Nanobody designs against an LprI-like domain protein

The starting design is a 125-residue nanobody (VHH) that sets its three CDR loops against a largely helical surface of the lysozyme inhibitor LprI-like N-terminal domain-containing protein from Novosphingobium sp. KN65.2. All structures and binding effects here are computed estimates that await experimental confirmation.

Target: MRAKNLGILGKVNPMAEPMTNYEMKVAQGEQLAVAETQLQSVLTDLESELSSLEIEALRQVQSQWRAYRDGLRNFAMRRYDGGTNASLAGIAAALQETRRRTNELLQEISDRTIERRP

Starting design: QVQLQESGGGLVQAGGSLRLSCAASGHVRSIVATGWFRQAPGKEREFVGAIDRFDGSTSYADSVKDRFTISRDNAKNTVYLEMNNLKPEDTAVYYCAALVNVDYSPRIPGNYSYWGQGTQVTVSS

Computed backbone of the complex, before any changes:
Amino acid sequence: MRAKNLGILGKVNPMAEPMTNYEMKVAQGEQLAVAETQLQSVLTDLESELSSLEIEALRQVQSQWRAYRDGLRNFAMRRYDGGTNASLAGIAAALQETRRRTNELLQEISDRTIERRP
Amino acid sequence: QVQLQESGGGLVQAGGSLRLSCAASGHVRSIVATGWFRQAPGKEREFVGAIDRFDGSTSYADSVKDRFTISRDNAKNTVYLEMNNLKPEDTAVYYCAALVNVDYSPRIPGNYSYWGQGTQVTVSS
């Protein structure tokens, strides 16, 4: 089953009944998976403009970034004493950081093609 | 920098059809969504629809749902707006716009960084 409109175009109908915490956790988890796919797509686009040495450096940065994001997720979870609220906080933190990183890399793509190196 | 150019506008009888094109150039890989907006004289710019660059999903304003269809040709960096069963109230200048931030709602004109110059659509009764 494919959830409708889970990308940046997805919407929750404001007249619909409120979602439970469990339903919100599933929806945010699906959004995180989408955000991770978008991040990978942008990384692939950026790598197409890089030398092999630059690609190696970028991959090292991404490895460190993923450890940072996982740390943010774990830190957000510690605000709660477990259960669905902790899971929601962790997923939300990971989602926010994944989107922030994607925007950062989109900016890098724009900057590199404008500022051609001699 | 992204440059957008609309084409395909014109005069059409009510009930007719028209297809608009939005050709993108420049840093097209930074585009995360392409939106269509319209502005009738004396009115605010209004969301018509949008297409997500990553998965091709579309969203529409209720007033055009089931009559308008957005599609794309990635090889040409072009997004299309197919308008069917046109009504006089669809008369407006139509704009395409590019969204470059994954956090921003595609329904809000102020979120878009790049805009075409617009193409006039006139629907006569």

Numbering is sequential along each chain, without an antibody scheme. In CDR1, His27 rests on target Ser110, Thr113 and Ile114, and Arg29 forms a salt bridge with target Asp45. In CDR2, Arg53 also pairs with that aspartate, Phe54 lies along the same helix, and Asp55 pairs with target Arg2. In CDR3, Asn101, Val102 and Asp103 all hydrogen-bond to target Asn103. Replacements are made on the baseline, the best design so far.

Design 1. F54Y adds a hydroxyl to the CDR2 ring that lies against target Gln38, Ser41 and Val42. Predicted binding after F54Y is sharply reduced, and the baseline stays. No reliable pose emerges. The site may suit a plain hydrophobic ring, with no room or partner for a hydroxyl.

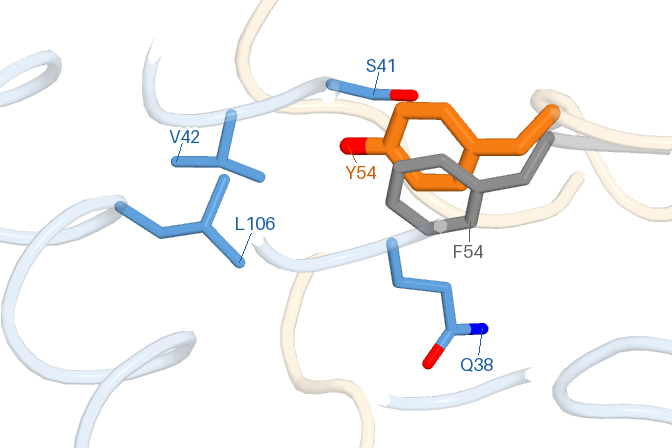
F54Y beside target Gln38, Ser41, Val42 and Leu106, with the old side chain gray, the new one orange and target residues blue. Each close-up shows one of several predicted models, with close polar atoms joined by dashes; only those that persist from model to model count as bonds in the text.

Design 2. R29H+D52F+F54Y combines that tyrosine with replacements of Arg29, salt-bridged to target Asp45, and CDR2 Asp52, which grazes target Gln38. Modelled affinity worsens greatly, and nothing is kept. The binder cannot be placed with confidence. F54Y does this alone, so the other replacements cannot be judged.

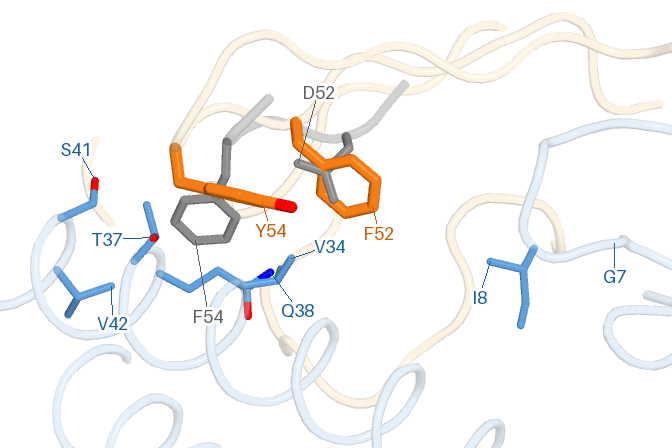
F54Y and D52F near target Ile8, Gln38, Ser41 and Val42.

Design 3. S30R+V32M+F54Y pairs the tyrosine with longer side chains at two CDR1 positions that only brush target Leu106. All told, the variant is predicted to bind far more weakly and is dropped. Its pose is uncertain, and F54Y again masks any effect of its companions.

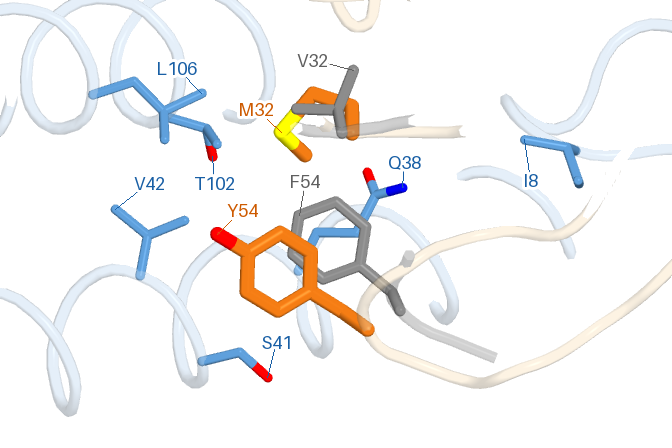
F54Y and V32M among target Ile8, Gln38, Val42 and Leu106.

Design 4. V32F puts an aromatic ring in place of the CDR1 valine at the edge of target Leu106. Expected binding falls steeply, so the valine stays. No dependable complex forms in the model. The ring may crowd the interface or distort the loop: light contact need not mean spare room.

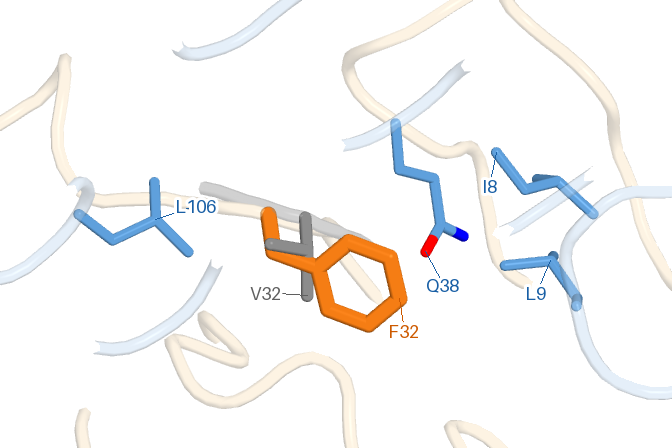
V32F with target Ile8, Leu9, Gln38 and Leu106.

Design 5. S30V+I51L+V102Q changes Ser30, just touching target Leu106; CDR2 Ile51, with no steady contact; and Val102, which lies on target Arg99 and Thr102 and bonds through its backbone to target Asn103. Computed affinity is much worse, and the set is discarded. The pose is unresolved. A polar glutamine may suit Val102's packing site poorly, though its effect is not isolated.

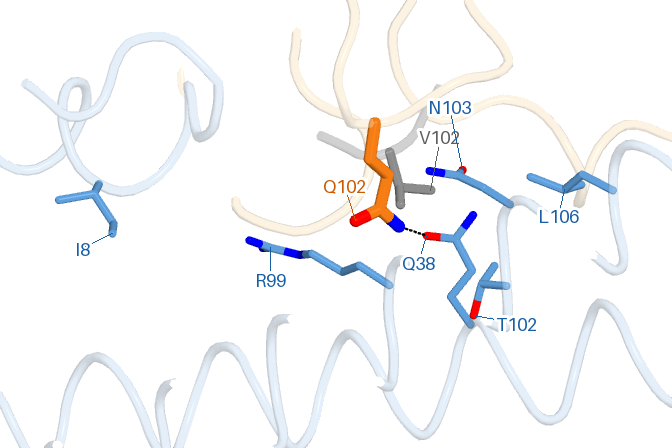
V102Q near target Arg99, Thr102, Asn103 and Leu106.

Design 6. A33I+S57Y+P106W enlarges one residue in each CDR, none in steady contact with the target. Overall, the variant is predicted to bind much less well, and the baseline holds. No trustworthy pose results, and the earlier contacts do not explain why. Added bulk or loss of the proline could disturb the loops.

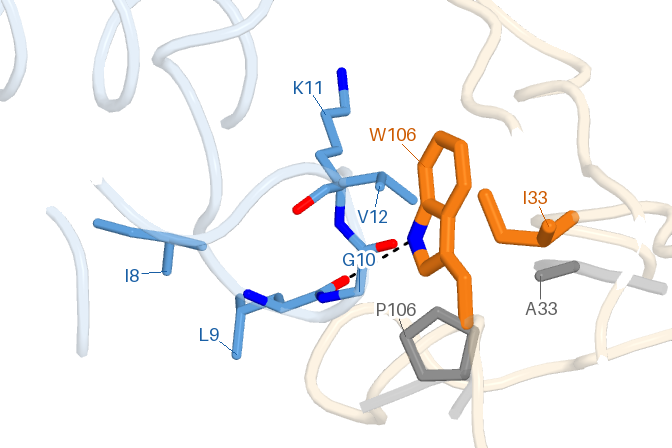
P106W and A33I beside target Ile8, Leu9, Lys11 and Val12.

Design 7. V32N+D103W+S105Q replaces Val32, near target Leu106; Asp103, which leans on target Arg99 and hydrogen-bonds to target Asn103; and CDR3 Ser105, which skims target Lys11. Predicted binding drops heavily, and none is retained. The docking is unreliable. Tryptophan cannot mimic the aspartate's polar interactions, one possible cause among the three changes.

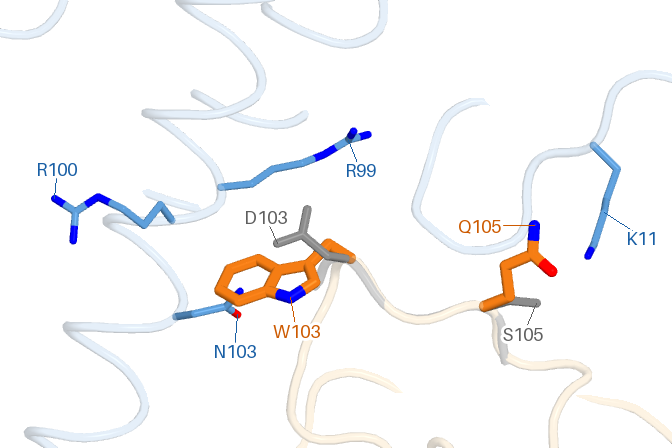
D103W and S105Q laid onto the baseline pose, with target Lys11, Arg99 and Asn103.

Design 8. F54N+D103K+P106M removes the ring from target Gln38, Ser41 and Val42, reverses the charge beside target Arg99, and replaces a CDR3 proline with no steady contact. Modelled affinity is far lower, and the baseline is unchanged. No convincing pose is found. Lost packing and lysine–arginine repulsion are both plausible but cannot be separated.

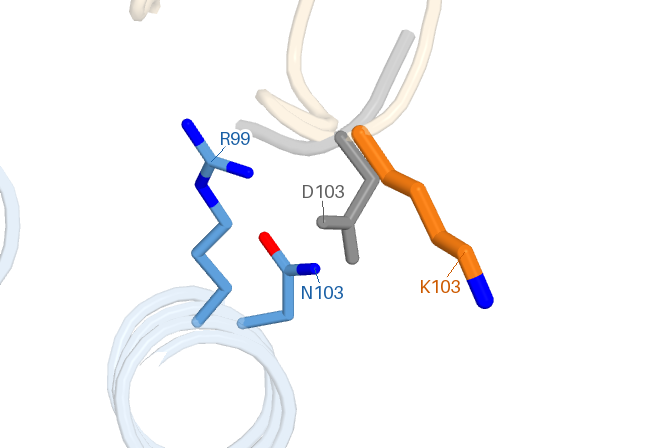
D103K laid onto the baseline pose, beside target Arg99 and Asn103.

Design 9. R29N substitutes a short, neutral amide for the CDR1 arginine paired with target Asp45. The variant is predicted to bind more strongly and becomes the baseline. Asn29 gives up the salt bridge but lies against target Asp45 and Ile109, while His27 loses target Thr113. With binder Arg53 also available to pair with the aspartate, a second arginine may be less useful than a compact fit.

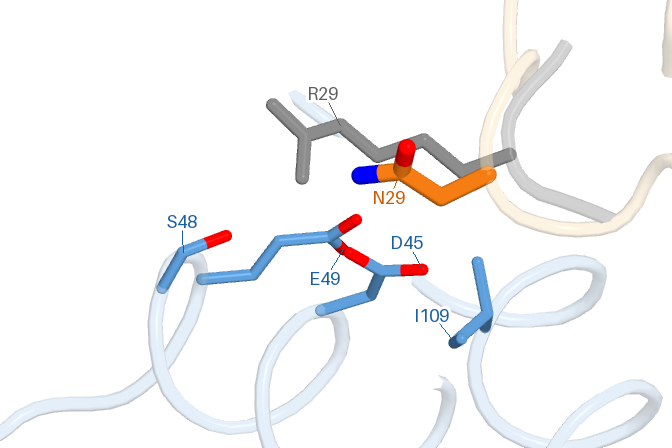
R29N among target Asp45, Ser48, Glu49 and Ile109.

Design 10. V100T+V102I+S113A changes three CDR3 residues: Val100, grazing target Asn103 and Leu106; Val102, on target Arg99 and Thr102; and Ser113, with no steady contact. Computed binding improves, and all three join the baseline. Ile102 keeps the valine's contacts and also reaches target Ile8, while Thr100 and Ala113 add none. In CDR1, His27 gains target Arg112, Asn29 hydrogen-bonds to target Glu49, and Ser30 meets target Ser110. Isoleucine's extra carbon may fill a hydrophobic gap, but the gain belongs to the set.

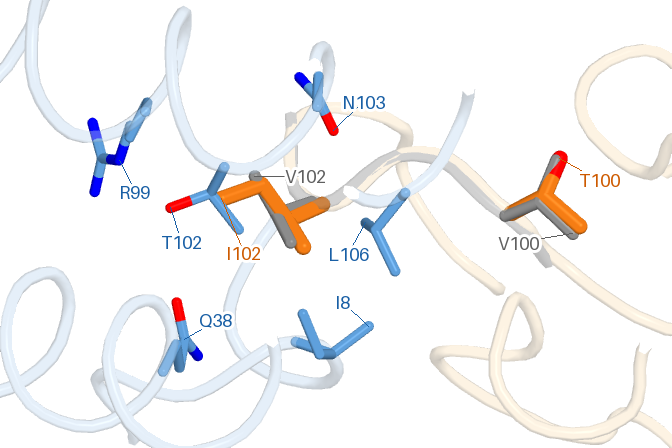
V102I and V100T near target Ile8, Arg99, Thr102, Asn103 and Leu106.

Design 11. D103I replaces the aspartate, which now forms a salt bridge with target Arg99 as well as its hydrogen bond to target Asn103. Predicted affinity worsens sharply, so Asp103 stays. The model no longer settles on a pose. Isoleucine's side chain can make neither interaction. Together with the tryptophan and lysine variants, this suggests the carboxylate is an anchor.

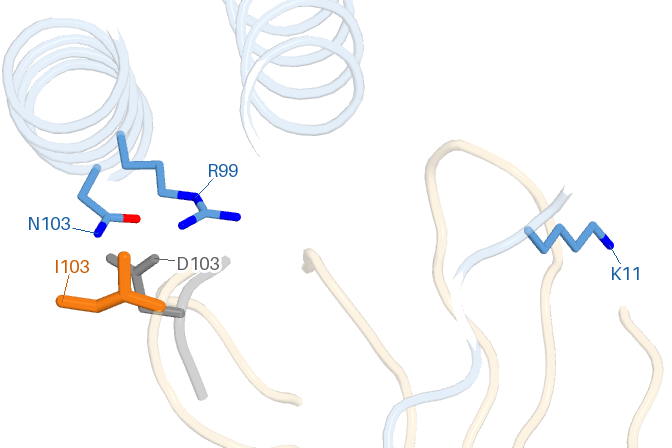
D103I with target Lys11, Arg99 and Asn103.

Design 12. S30I+L99S+I102V alters Ser30, against target Ser110; CDR3 Leu99, just reaching target Ile8; and Ile102, on target Ile8, Arg99 and Thr102. On balance, the variant is expected to bind more weakly and is set aside. Ile30 adds target Ile109, but neither Ser99 nor Val102 holds target Ile8. The pose shifts, and His27 gains target Thr113 while losing its Arg112 packing and its bonds to the target backbone at Ser110 and Arg112. These losses may outweigh the new packing.

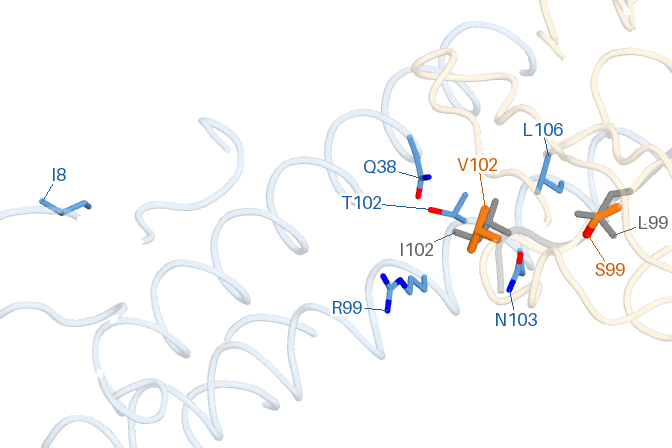
I102V and L99S near target Ile8, Arg99, Thr102 and Asn103.

Design 13. S30N+A33V+Y104E replaces Ser30, on target Ser110, along with CDR1 Ala33 and CDR3 Tyr104, which lightly touch target Ile8 and Lys11, respectively. Modelled binding is reduced, and the baseline stands. Asn30 adds a bond to the backbone of target Leu106, Val33 meets target Ile8 and Leu9, and Glu104 only grazes target Ile8. However, three contacts go: His27's bond to target Ser110, Asn29's to target Glu49, and Asp52's packing on target Ile8. Larger CDR1 residues may displace their neighbors.

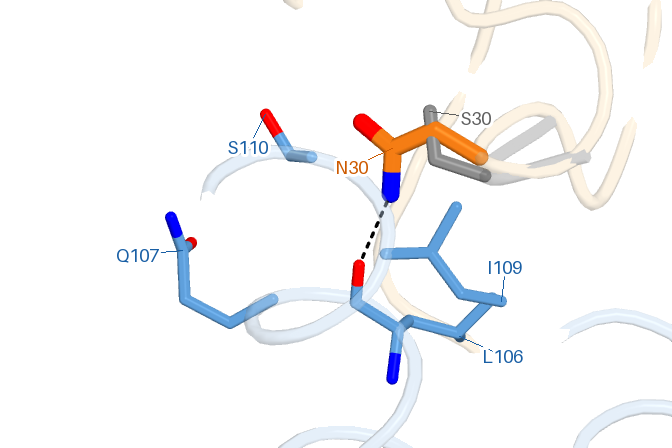
S30N beside target Leu106, Gln107, Ile109 and Ser110.

Design 14. H27K+A50G+S105D changes His27, which bonds to the target backbone at Ile109, Ser110 and Arg112 and rests on the last two and Ile114; CDR2 Ala50, brushing target Leu9; and Ser105, now packed against target Lys11 and bonded to its backbone. Predicted affinity improves, making this the baseline. Lys27 retains only the Ser110 packing and Arg112 bond, Gly50 and Asp105 make faint contact, and Asn29 loses target Glu49. Elsewhere, framework Phe47 and CDR2 Ser59 gain target Val12, and CDR3 Arg107 bonds to the backbone of target Lys11. The benefit may come from closer seating on this segment, though no single replacement can be credited.

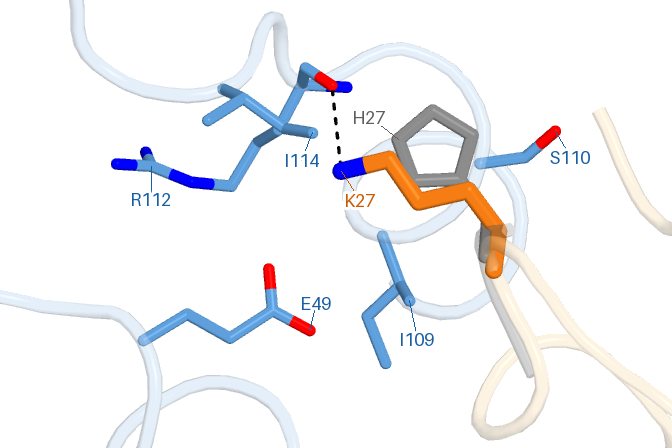
H27K near target Glu49, Ile109, Ser110, Arg112 and Ile114.

Design 15. Y104L exchanges the CDR3 tyrosine at the fringe of target Lys11 for leucine. All told, the variant is predicted to bind about as well, and the baseline is kept. Leu104 makes the same glancing contact, suggesting that the ring contributes little.

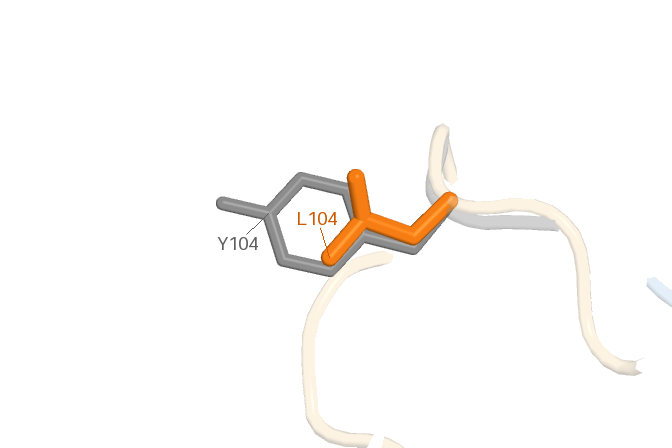
Y104L, with no target residue close enough to be drawn.

The best overall is design 14, carrying H27K+R29N+A50G+V100T+V102I+S105D+S113A. It is predicted to bind far better than the start, with a confidently modelled interface.

Final design: QVQLQESGGGLVQAGGSLRLSCAASGKVNSIVATGWFRQAPGKEREFVGGIDRFDGSTSYADSVKDRFTISRDNAKNTVYLEMNNLKPEDTAVYYCAALTNIDYDPRIPGNYAYWGQGTQVTVSS

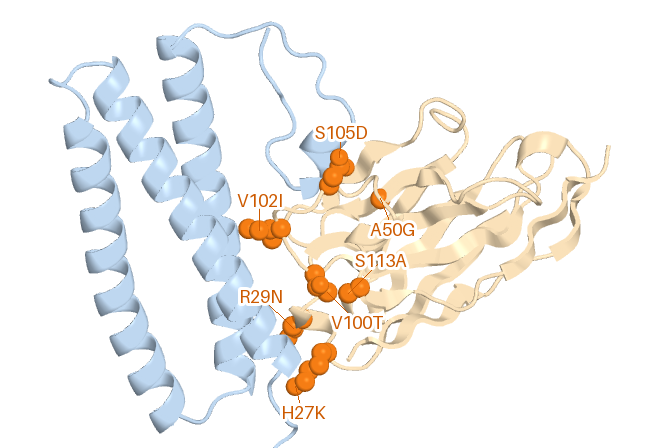
The final complex, with the target pale blue, the binder pale orange and side chains that differ from the start as orange spheres.

For this target, the predictions favor a hydrophobic center with polar anchors around it. Binder Phe54, Val32 and Ile102 converge on target Ile8, calling for a plain aromatic ring at 54 and branched aliphatic side chains at 32 and 102. Binder position 103 needs an acid facing target Arg99 and Asn103, supported by Asn101. Binder Arg53 supplies the positive charge for target Asp45, while a short amide is preferred to arginine at 29. Binder Lys27 and a small Ser30 sit by target Ser110, and Phe47, Asp52, Ser59, Pro106 and Arg107 cover the target's stretch from Ile8 to Val12. Binder position 104 accepts tyrosine or leucine.

The clearest things to avoid in the binder are a hydroxyl on the ring at 54, an aromatic at 32 and loss of the acid at 103. Larger residues at 30 and 33 also appear unfavorable, though they are only tried alongside other replacements.